# Fitting an antibody to a charged face of a YCII-related domain

This site on a YCII-related domain-containing protein from Aliidongia mixes acidic and basic side chains with small hydrophobic patches. A binder has to cover the leucines and alanines without burying charges that have no partner.

Target sequence: MFAVILSYVRPLEEVDQALAAHRAFLADFYAAGFGIASGRQVGRTGGVIIATAPSRAALEAELEKDPFKVKGLAQYDIYEFTPTMTHPALKGVVN

Starting antibody Fv: VH: EVQLQESGAELMKPGASVKISCKATGYTFAFYYIEWIKQRPGHSLEWIGEILPLNGAAYYNEKVKGKVTFTADASSNTAYMQLSSLTSEDSAVYYCARSSLVFDYWGQGTTLTVSS VL: DIELTQSPATLSVTPGDSVSLSCRASQSVNGFLHWYQQKSHESPRLLIKYAKALASGIPSRFSGSGSGTDFTLSINSVETEDFGVYFCQQFGGDLLTFGGGTKLDIK

Backbone model:
Amino acid sequence: MFAVILSYVRPLEEVDQALAAHRAFLADFYAAGFGIASGRQVGRTGGVIIATAPSRAALEAELEKDPFKVKGLAQYDIYEFTPTMTHPALKGVVN
Amino acid sequence: EVQLQESGAELMKPGASVKISCKATGYTFAFYYIEWIKQRPGHSLEWIGEILPLNGAAYYNEKVKGKVTFTADASSNTAYMQLSSLTSEDSAVYYCARSSLVFDYWGQGTTLTVSS
Amino acid sequence: DIELTQSPATLSVTPGDSVSLSCRASQSVNGFLHWYQQKSHESPRLLIKYAKALASGIPSRFSGSGSGTDFTLSINSVETEDFGVYFCQQFGGDLLTFGGGTKLDIK
């Protein structure tokens, strides 16, 4: 599993102009089976994406479709981990 | 071209419930938050909360805990705010607004009057 | 909650005067400060976004400045159509809040 931390690196007006397209990307990202959960950071300095993928390389290739990445609006920090404990309601999602 | 059209004025009795609608046109409804704002006569604007129609995710001001419920219907491009257990303190104009990081388009307002 | 304090509460001016409206935040809002204009019996209208950027269709006599906790809306040469109430709004905290408003009256 992966945690992807997005940090905005451009003026908020530029980020704002791309937000609708970014949400469209996230809809596709969930439909393709990559997305588990996502949301904005407290203080609205960026976002967090929790994802599953066959490999780090597969995740990175999919993230290249994100308008925030294409336009250089956010820095992406990717942390891979093996889920050894999960909430009972998420069993089968995070297997 | 972006327009938010709210439902008409409501006259209600205390203890009742009301559902205010906000119909959006001119943009992709799913990808922008709908914000709800209260304005009592002679008072400032008070943020009630927001909903993202894409997935129905809603966030509420703590001050309206248990009072308000948001829904969105993608097939009709309409957001709804339901207020329950109405009191005279709920008498206000209620606005919906579209947002991403700022409220760029506002509905015309719905006047709610709660009187015995 | 981040409180927004607007001053003055009311400002009476002659057309052609230049004015500044103050909005002070209780905590830093990280550039998430916006200004709205509300004329009598109308919905609010977005005026300034991100402290400094003019919204579409807003005349250049309006400008925004400030950062952190202290913000200013300036109107260079007030016109008769500028009458109304001006609200600042922040979205940098967990709760979104508005200031109490400044009423601009034209003498």
């Amino acid at each position: 599993m992966f945690a992807v931390i997005l940090s905005y690196v451009r003026p908020l007006e530029e980020v704002d102009q791309a937000l609708a397209a970014h949400r469209a990307f996230l809809a596709d990202f969930y439909a393709a089976g990559f997305g588990i959960a996502s949301g904005r950071q407290v203080g609205r300095t960026g976002g967090v994406i929790i994802a599953t993928a066959p490999s780090r390389a597969a995740l990175e290739a999919e993230l290249e479709k994100d308008p925030f990445k294409v336009k250089g609006l956010a820095q992406y920090d990717i942390y891979e981990f093996t889920p050894t404990m999960t909430h009972p309601a998420l069993k089968g999602v995070v297997n | 071209e972006v327009q938010l059209q709210e439902s008409g004025a409501e006259l209600m009795k205390p203890g009742a419930s009301v559902k205010i609608s906000c119909k959006a046109t001119g943009y992709t409804f799913a990808f922008y938050y709908i914000e709800w704002i209260k304005q009592r006569p002679g008072h400032s604007l008070e943020w009630i909360g927001e909903i993202l129609p894409l997935n129905g995710a809603a966030y509420y001001n703590e001050k309206v805990k248990g009072k308000v419920t948001f829904t969105a219907d993608a097939s009709s491009n309409t957001a709804y705010m339901q207020l329950s257990s109405l009191t005279s303190e709920d008498s206000a104009v209620y606005y919906c607004a579209r947002s991403s990081l700022v409220f760029d388009y506002w509905g015309q307002g719905t006047t709610l009057t709660v009187s015995s | 909650d981040i409180e927004l304090t607007q001053s003055p509460a009311t400002l009476s001016v002659t057309p052609g005067d230049s004015v500044s409206l103050s909005c002070r935040a209780s905590q830093s809002v990280n550039g998430f400060l916006h200004w709205y204009q509300q004329k009598s019996h109308e919905s609010p209208r977005l005026l300034i976004k991100y402290a400094k950027a003019l919204a579409s269709g807003i005349p250049s006599r309006f400008s925004g400045s400030g950062s952190g906790t202290d913000f200013t809306l300036s109107i260079n040469s007030v016109e008769t159509e500028d009458f109304g109430v001006y609200f600042c709004q922040q979205f940098g905290g967990d709760l979104l809040t508005f200031g109490g408003g400044t009423k601009l009256d034209i003498k």

Binder residues carry HC (heavy chain) or LC (light chain), numbered sequentially along each chain; unprefixed residues are the target's. The helical part of the site includes L12, E13, D16, L19, A20, R23, A24 and A27, while R40 lies on a strand and G43 and R44 in a loop.

All structures and binding changes here are computed, not measured. Each candidate is compared with the baseline, the best design so far.

## 1. HC E50Y and HC L101K

With these substitutions in place, predicted binding is much weaker than for the baseline. HC E50 starts with a salt bridge to R40, and HC L101 packs against D16 and L19 while its backbone hydrogen-bonds to D16. The candidate has no reliable pose, so its contacts are unknown, but tyrosine removes a counter-charge and lysine brings charge to a partly greasy spot.

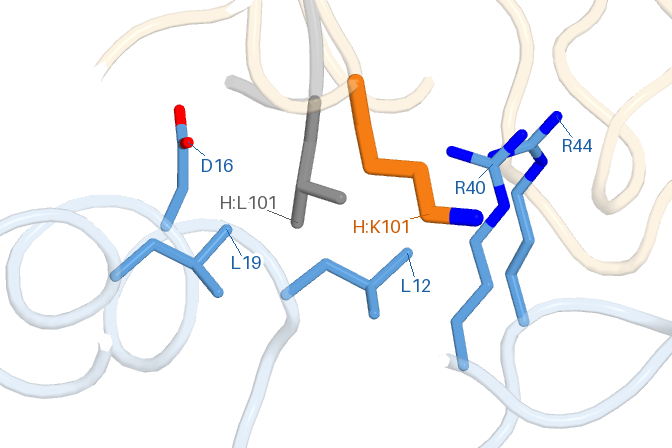
HC L101K overlaid on the baseline pose near D16 and L19, with the old side chain gray, the new one orange and target residues blue. Throughout, dashed lines are the polar contacts of just the one model drawn; the discussion ignores those that don't recur across predictions.

## 2. LC G31V and LC F32I

In silico, this pair should lower affinity sharply. In CDR-L1, LC G31 only grazes L12, while LC F32 rests against L12 and R44. The model cannot place the candidate confidently. Adjacent β-branched residues might strain the loop, especially where one replaces glycine.

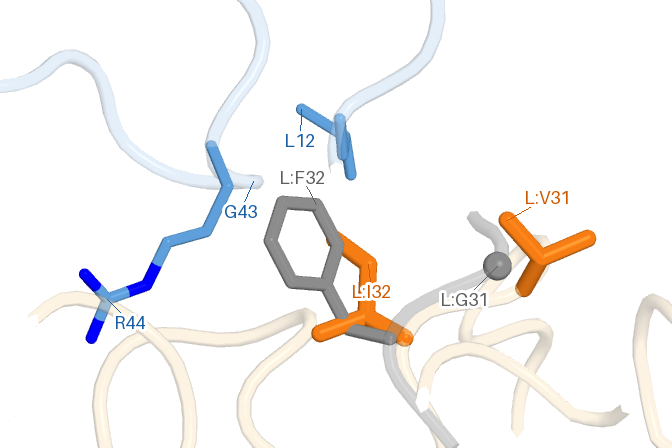
LC F32I and LC G31V with L12, G43 and R44.

## 3. HC S100Y and LC F91G

These substitutions seem to hurt predicted binding badly. HC S100 hydrogen-bonds to D16 beside L19; LC F91 packs against R44 and hydrogen-bonds to it through the backbone. No dependable pose emerges, but tyrosine could crowd the helix and glycine could loosen CDR-L3.

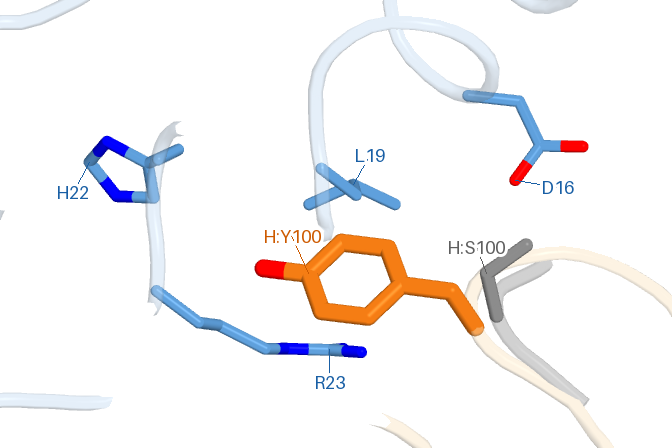
HC S100Y overlaid on the baseline pose near D16, L19 and R23.

## 4. LC K49R and LC Y50A

This pair makes modelled binding far weaker. Framework residue LC K49 forms a salt bridge with E13, and LC Y50 covers L12, E13 and D16, hydrogen-bonding to the last. The new pose is uncertain. Arginine keeps the charge, so losing the ring is the likelier, though unisolated, cause.

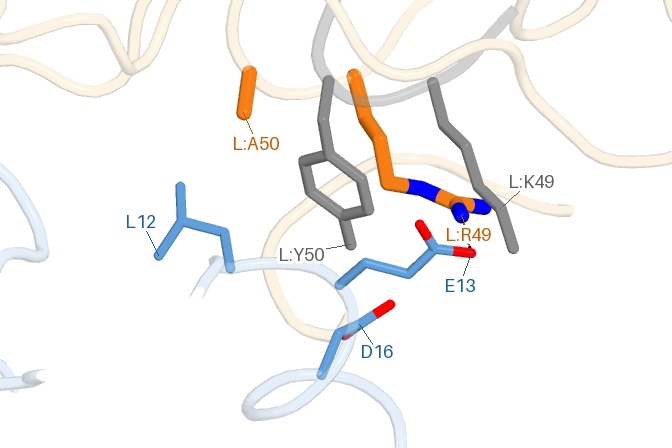
LC Y50A and LC K49R with L12, E13 and D16.

## 5. HC L52Y and HC S100L

Bottom line on this pair: much poorer predicted binding. HC L52 in CDR-H2 only brushes R23, while HC S100 offers D16 a hydroxyl. Leucine cannot make that hydrogen bond and needs more room, which may matter, although there is no trustworthy pose to check.

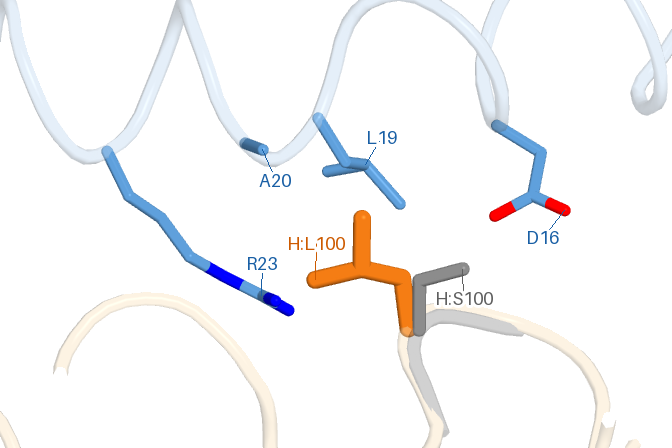
HC S100L overlaid on the baseline pose near D16, L19 and R23.

## 6. HC S100A and LC F91R

Computed binding after these substitutions is far worse than the baseline's, with no convincing pose. Alanine removes the hydroxyl facing D16 without adding bulk. Arginine replaces a ring lying against R44 with a like charge, so repulsion is also plausible.

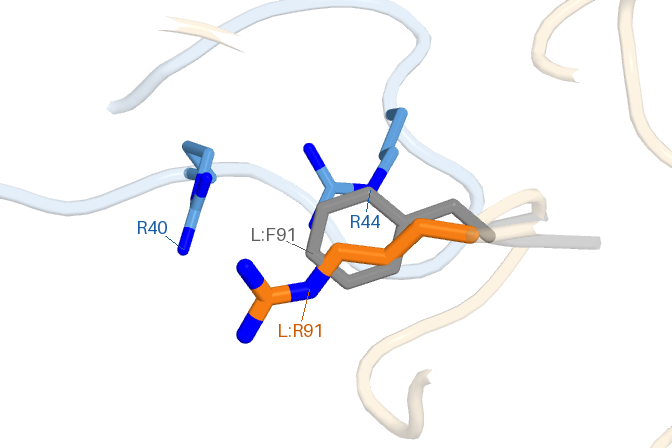
LC F91R with R40 and R44.

## 7. LC F32W and LC Y50M

With both in place, expected binding falls far below the baseline. The original rings both contact L12, with LC F32 also reaching R44 and LC Y50 reaching E13 and D16. The pose is unresolved; tryptophan may be too large, or flexible methionine a poor substitute for a flat ring.

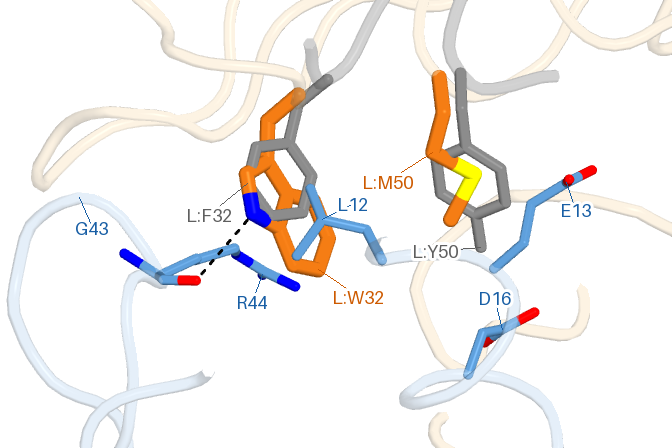
LC Y50M and LC F32W with L12, E13, D16 and R44.

## 8. HC E50N and HC L101H

In silico, these should cut affinity steeply. Neutral asparagine cannot keep the salt bridge to R40, and histidine is more polar than the leucine lying against D16 and L19. Without a credible pose, either remains a suspect.

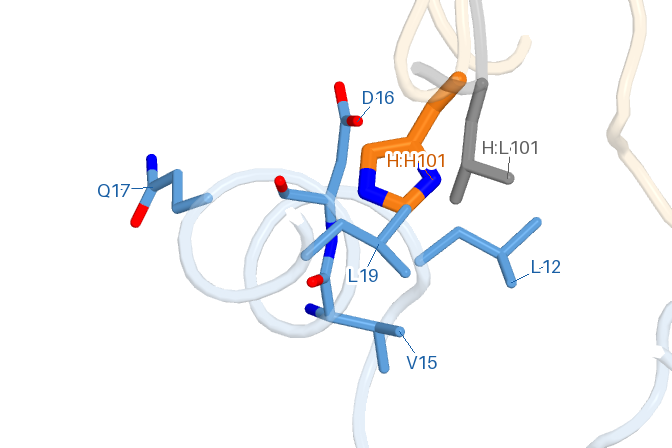
HC L101H overlaid on the baseline pose near L12, D16 and L19.

## 9. HC E50K and HC S100M

This combination seems very damaging to modelled binding. Lysine reverses the charge facing R40, and methionine replaces the small hydrogen-bonding partner of D16 with a long nonpolar chain. Repulsion and crowding are reasonable guesses, but the pose is too uncertain to confirm them.

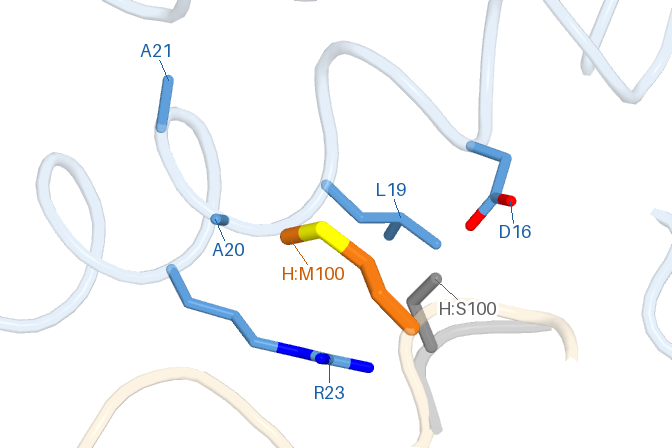
HC S100M overlaid on the baseline pose near D16, L19 and R23.

## 10. HC F31N and LC F91R

These substitutions make predicted binding much weaker, and the model finds no secure placement. HC F31 in CDR-H1 covers A20, R23 and A24, with a backbone hydrogen bond to R23. Asparagine probably suits that alanine patch poorly, but the arginine introduced beside R44 confounds the comparison.

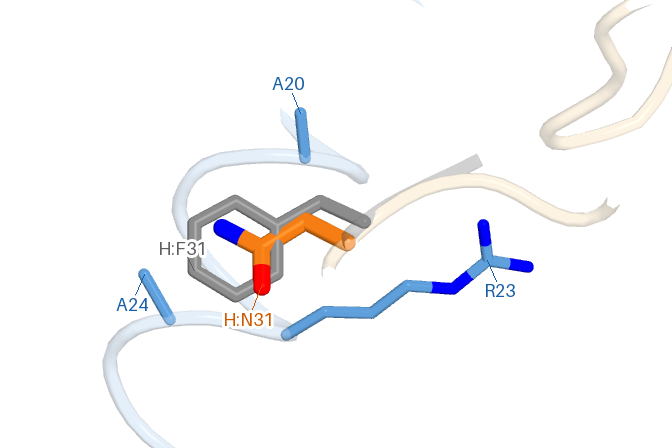
HC F31N with A20, R23 and A24.

## 11. HC L52Q and LC A53I

Bottom line here: far poorer computed binding, with no reliable pose. HC L52 and LC A53 make only glancing contact with R23 and E13, respectively, so the known contacts do not explain a loss this large.

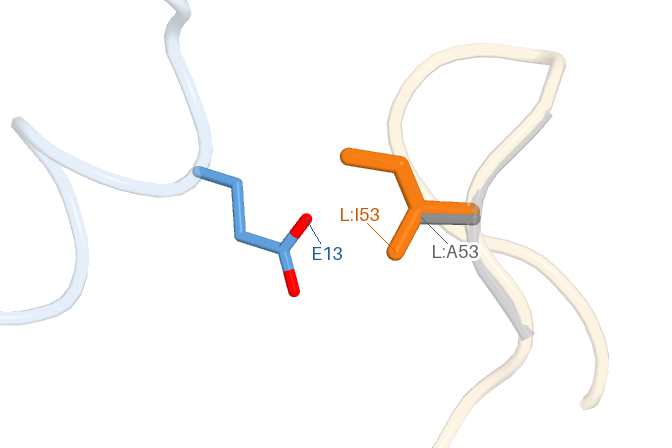
LC A53I overlaid on the baseline pose near E13.

## 12. HC V102P and LC F32I

Predicted binding after this pair is much worse than the baseline's. HC V102 hardly reaches D16, but proline could distort CDR-H3 right beside HC L101. Isoleucine also replaces the ring between L12 and R44. The pose is too doubtful to separate these ideas.

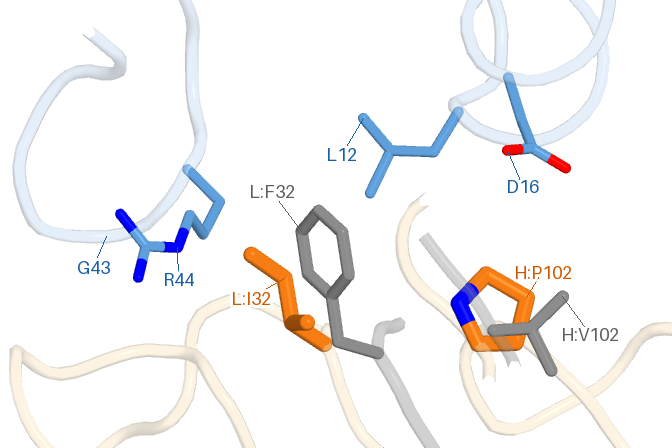
LC F32I and HC V102P with L12, D16 and R44.

## 13. LC F91I and LC G92Y

With these in place, predicted binding is much stronger than for the baseline. LC I91 keeps the backbone hydrogen bond to R44 but loses the ring's packing. LC Y92 packs against G43, which the glycine only grazed; a target residue without a side chain leaves backbone open for a ring to cover.

HC L101 also gains contact with L12 and R44, while LC F32 loses R44. The benefit may come from this wider repacking, and neither substitution is tested alone. Both carry forward into the new baseline.

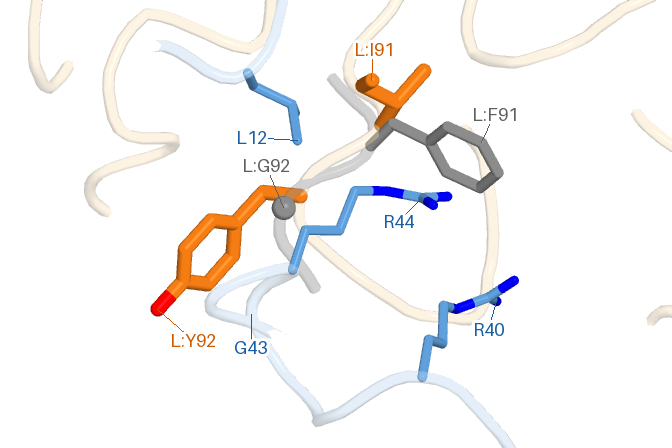
LC F91I and LC G92Y with R40, G43 and R44.

## 14. HC L54G and LC Y92G

In silico, this pair should lower affinity greatly. Glycines remove the side chains of HC L54, which lies against R23 and A27, and LC Y92, which covers G43. No firm pose results. Lost packing at both ends of the site is plausible, but the tyrosine's share is unknown.

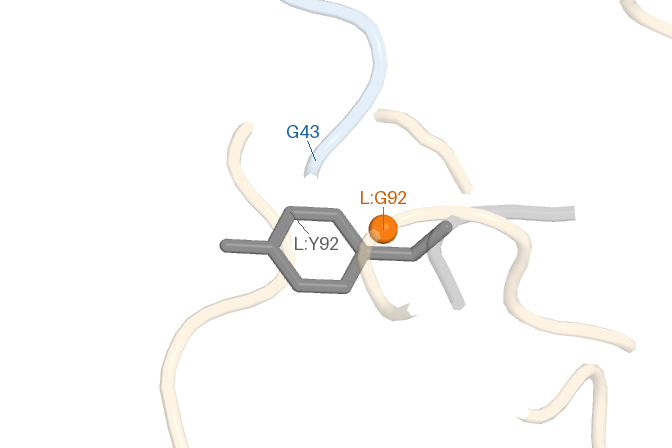
LC Y92G with G43.

## 15. HC F31L and LC Y50F

These substitutions seem to help predicted binding. HC L31 retains the packing on A20, R23 and A24 and the backbone hydrogen bond to R23, so an aromatic ring appears unnecessary there. LC F50 still covers L12, E13 and D16 but gives up the hydrogen bond to D16.

Elsewhere, LC F32 regains R44, HC L101 loses L12, and the HC E50 salt bridge to R40 disappears. These contacts do not clearly explain the gain. Both substitutions join the baseline.

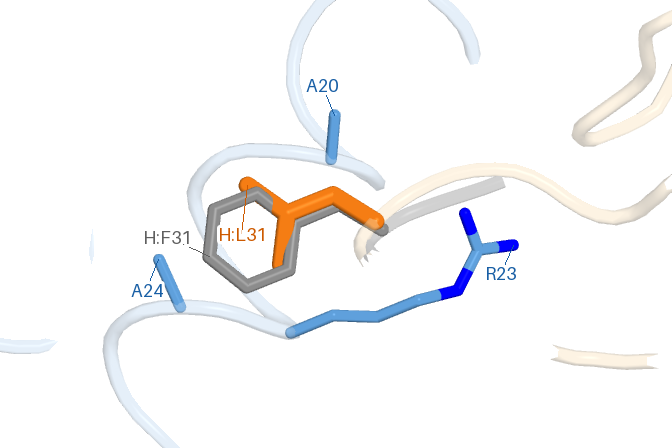
HC F31L with A20, R23 and A24.

## 16. LC F50I and LC L96I

This pair makes modelled binding much weaker. LC I50 keeps L12 and E13 but no longer reaches D16, while LC I96 just skims R44, as the leucine did. R40 switches partners, losing its salt bridge with LC D94 and regaining HC E50. Reduced coverage of D16 is a plausible cause, consistent with the earlier alanine and methionine candidates.

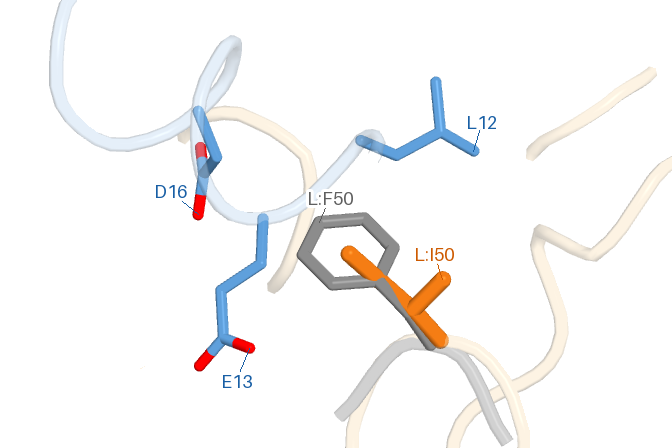
LC F50I with L12, E13 and D16.

## 17. HC D104S and LC F32V

Bottom line on this pair: predicted binding is essentially unaffected. HC position 104 has no persistent target contact either way. LC V32 keeps L12 and loses R44, while HC L101 picks up L12, perhaps compensating. The ring therefore looks dispensable in this setting, which cautions against blaming LC F32I alone earlier. The baseline stays.

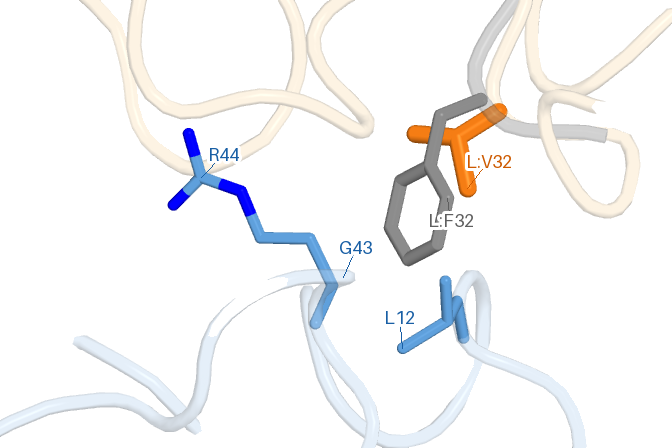
LC F32V with L12, G43 and R44.

## What this target wants from a binder

The best design is candidate 15, carrying HC F31L, LC Y50F, LC F91I and LC G92Y. Its modelled interface is confident, and its predicted binding is far better than the start's.

Final sequence: VH: EVQLQESGAELMKPGASVKISCKATGYTFALYYIEWIKQRPGHSLEWIGEILPLNGAAYYNEKVKGKVTFTADASSNTAYMQLSSLTSEDSAVYYCARSSLVFDYWGQGTTLTVSS VL: DIELTQSPATLSVTPGDSVSLSCRASQSVNGFLHWYQQKSHESPRLLIKFAKALASGIPSRFSGSGSGTDFTLSINSVETEDFGVYFCQQIYGDLLTFGGGTKLDIK

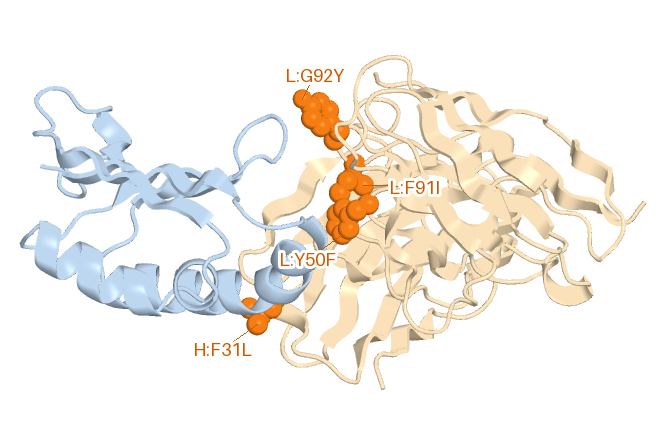
The whole final complex, with the target pale blue, the binder pale orange and side chains that differ from the start as orange spheres.

Along the helical surface, the predictions favor hydrophobic cover: leucine at HC 31 over A20, R23 and A24, at HC 54 against A27, and at HC 101 against D16 and L19. HC Y32 packs on A20, and HC Y33 and HC L52 on R23. LC 50 appears to need a ring spanning L12, E13 and D16, but not a hydroxyl. At the target's loop, they favor LC I91, whose backbone holds R44, together with LC Y92 over G43. LC 32 seems to tolerate a smaller hydrophobe against L12.

The target's charges have specific partners: LC K49 for E13, LC D94 for R40 and the HC L101 backbone for D16. HC S100 packs against L19 and hydrogen-bonds to R23 in the final model; every candidate replacing that serine fares poorly.

The predictions argue against positive charge facing R40 or R44, bulk at HC 100, polar replacements at HC 31 or HC 101, and stripping packing side chains to glycine. Because substitutions come in pairs, these warnings are inferences from combinations.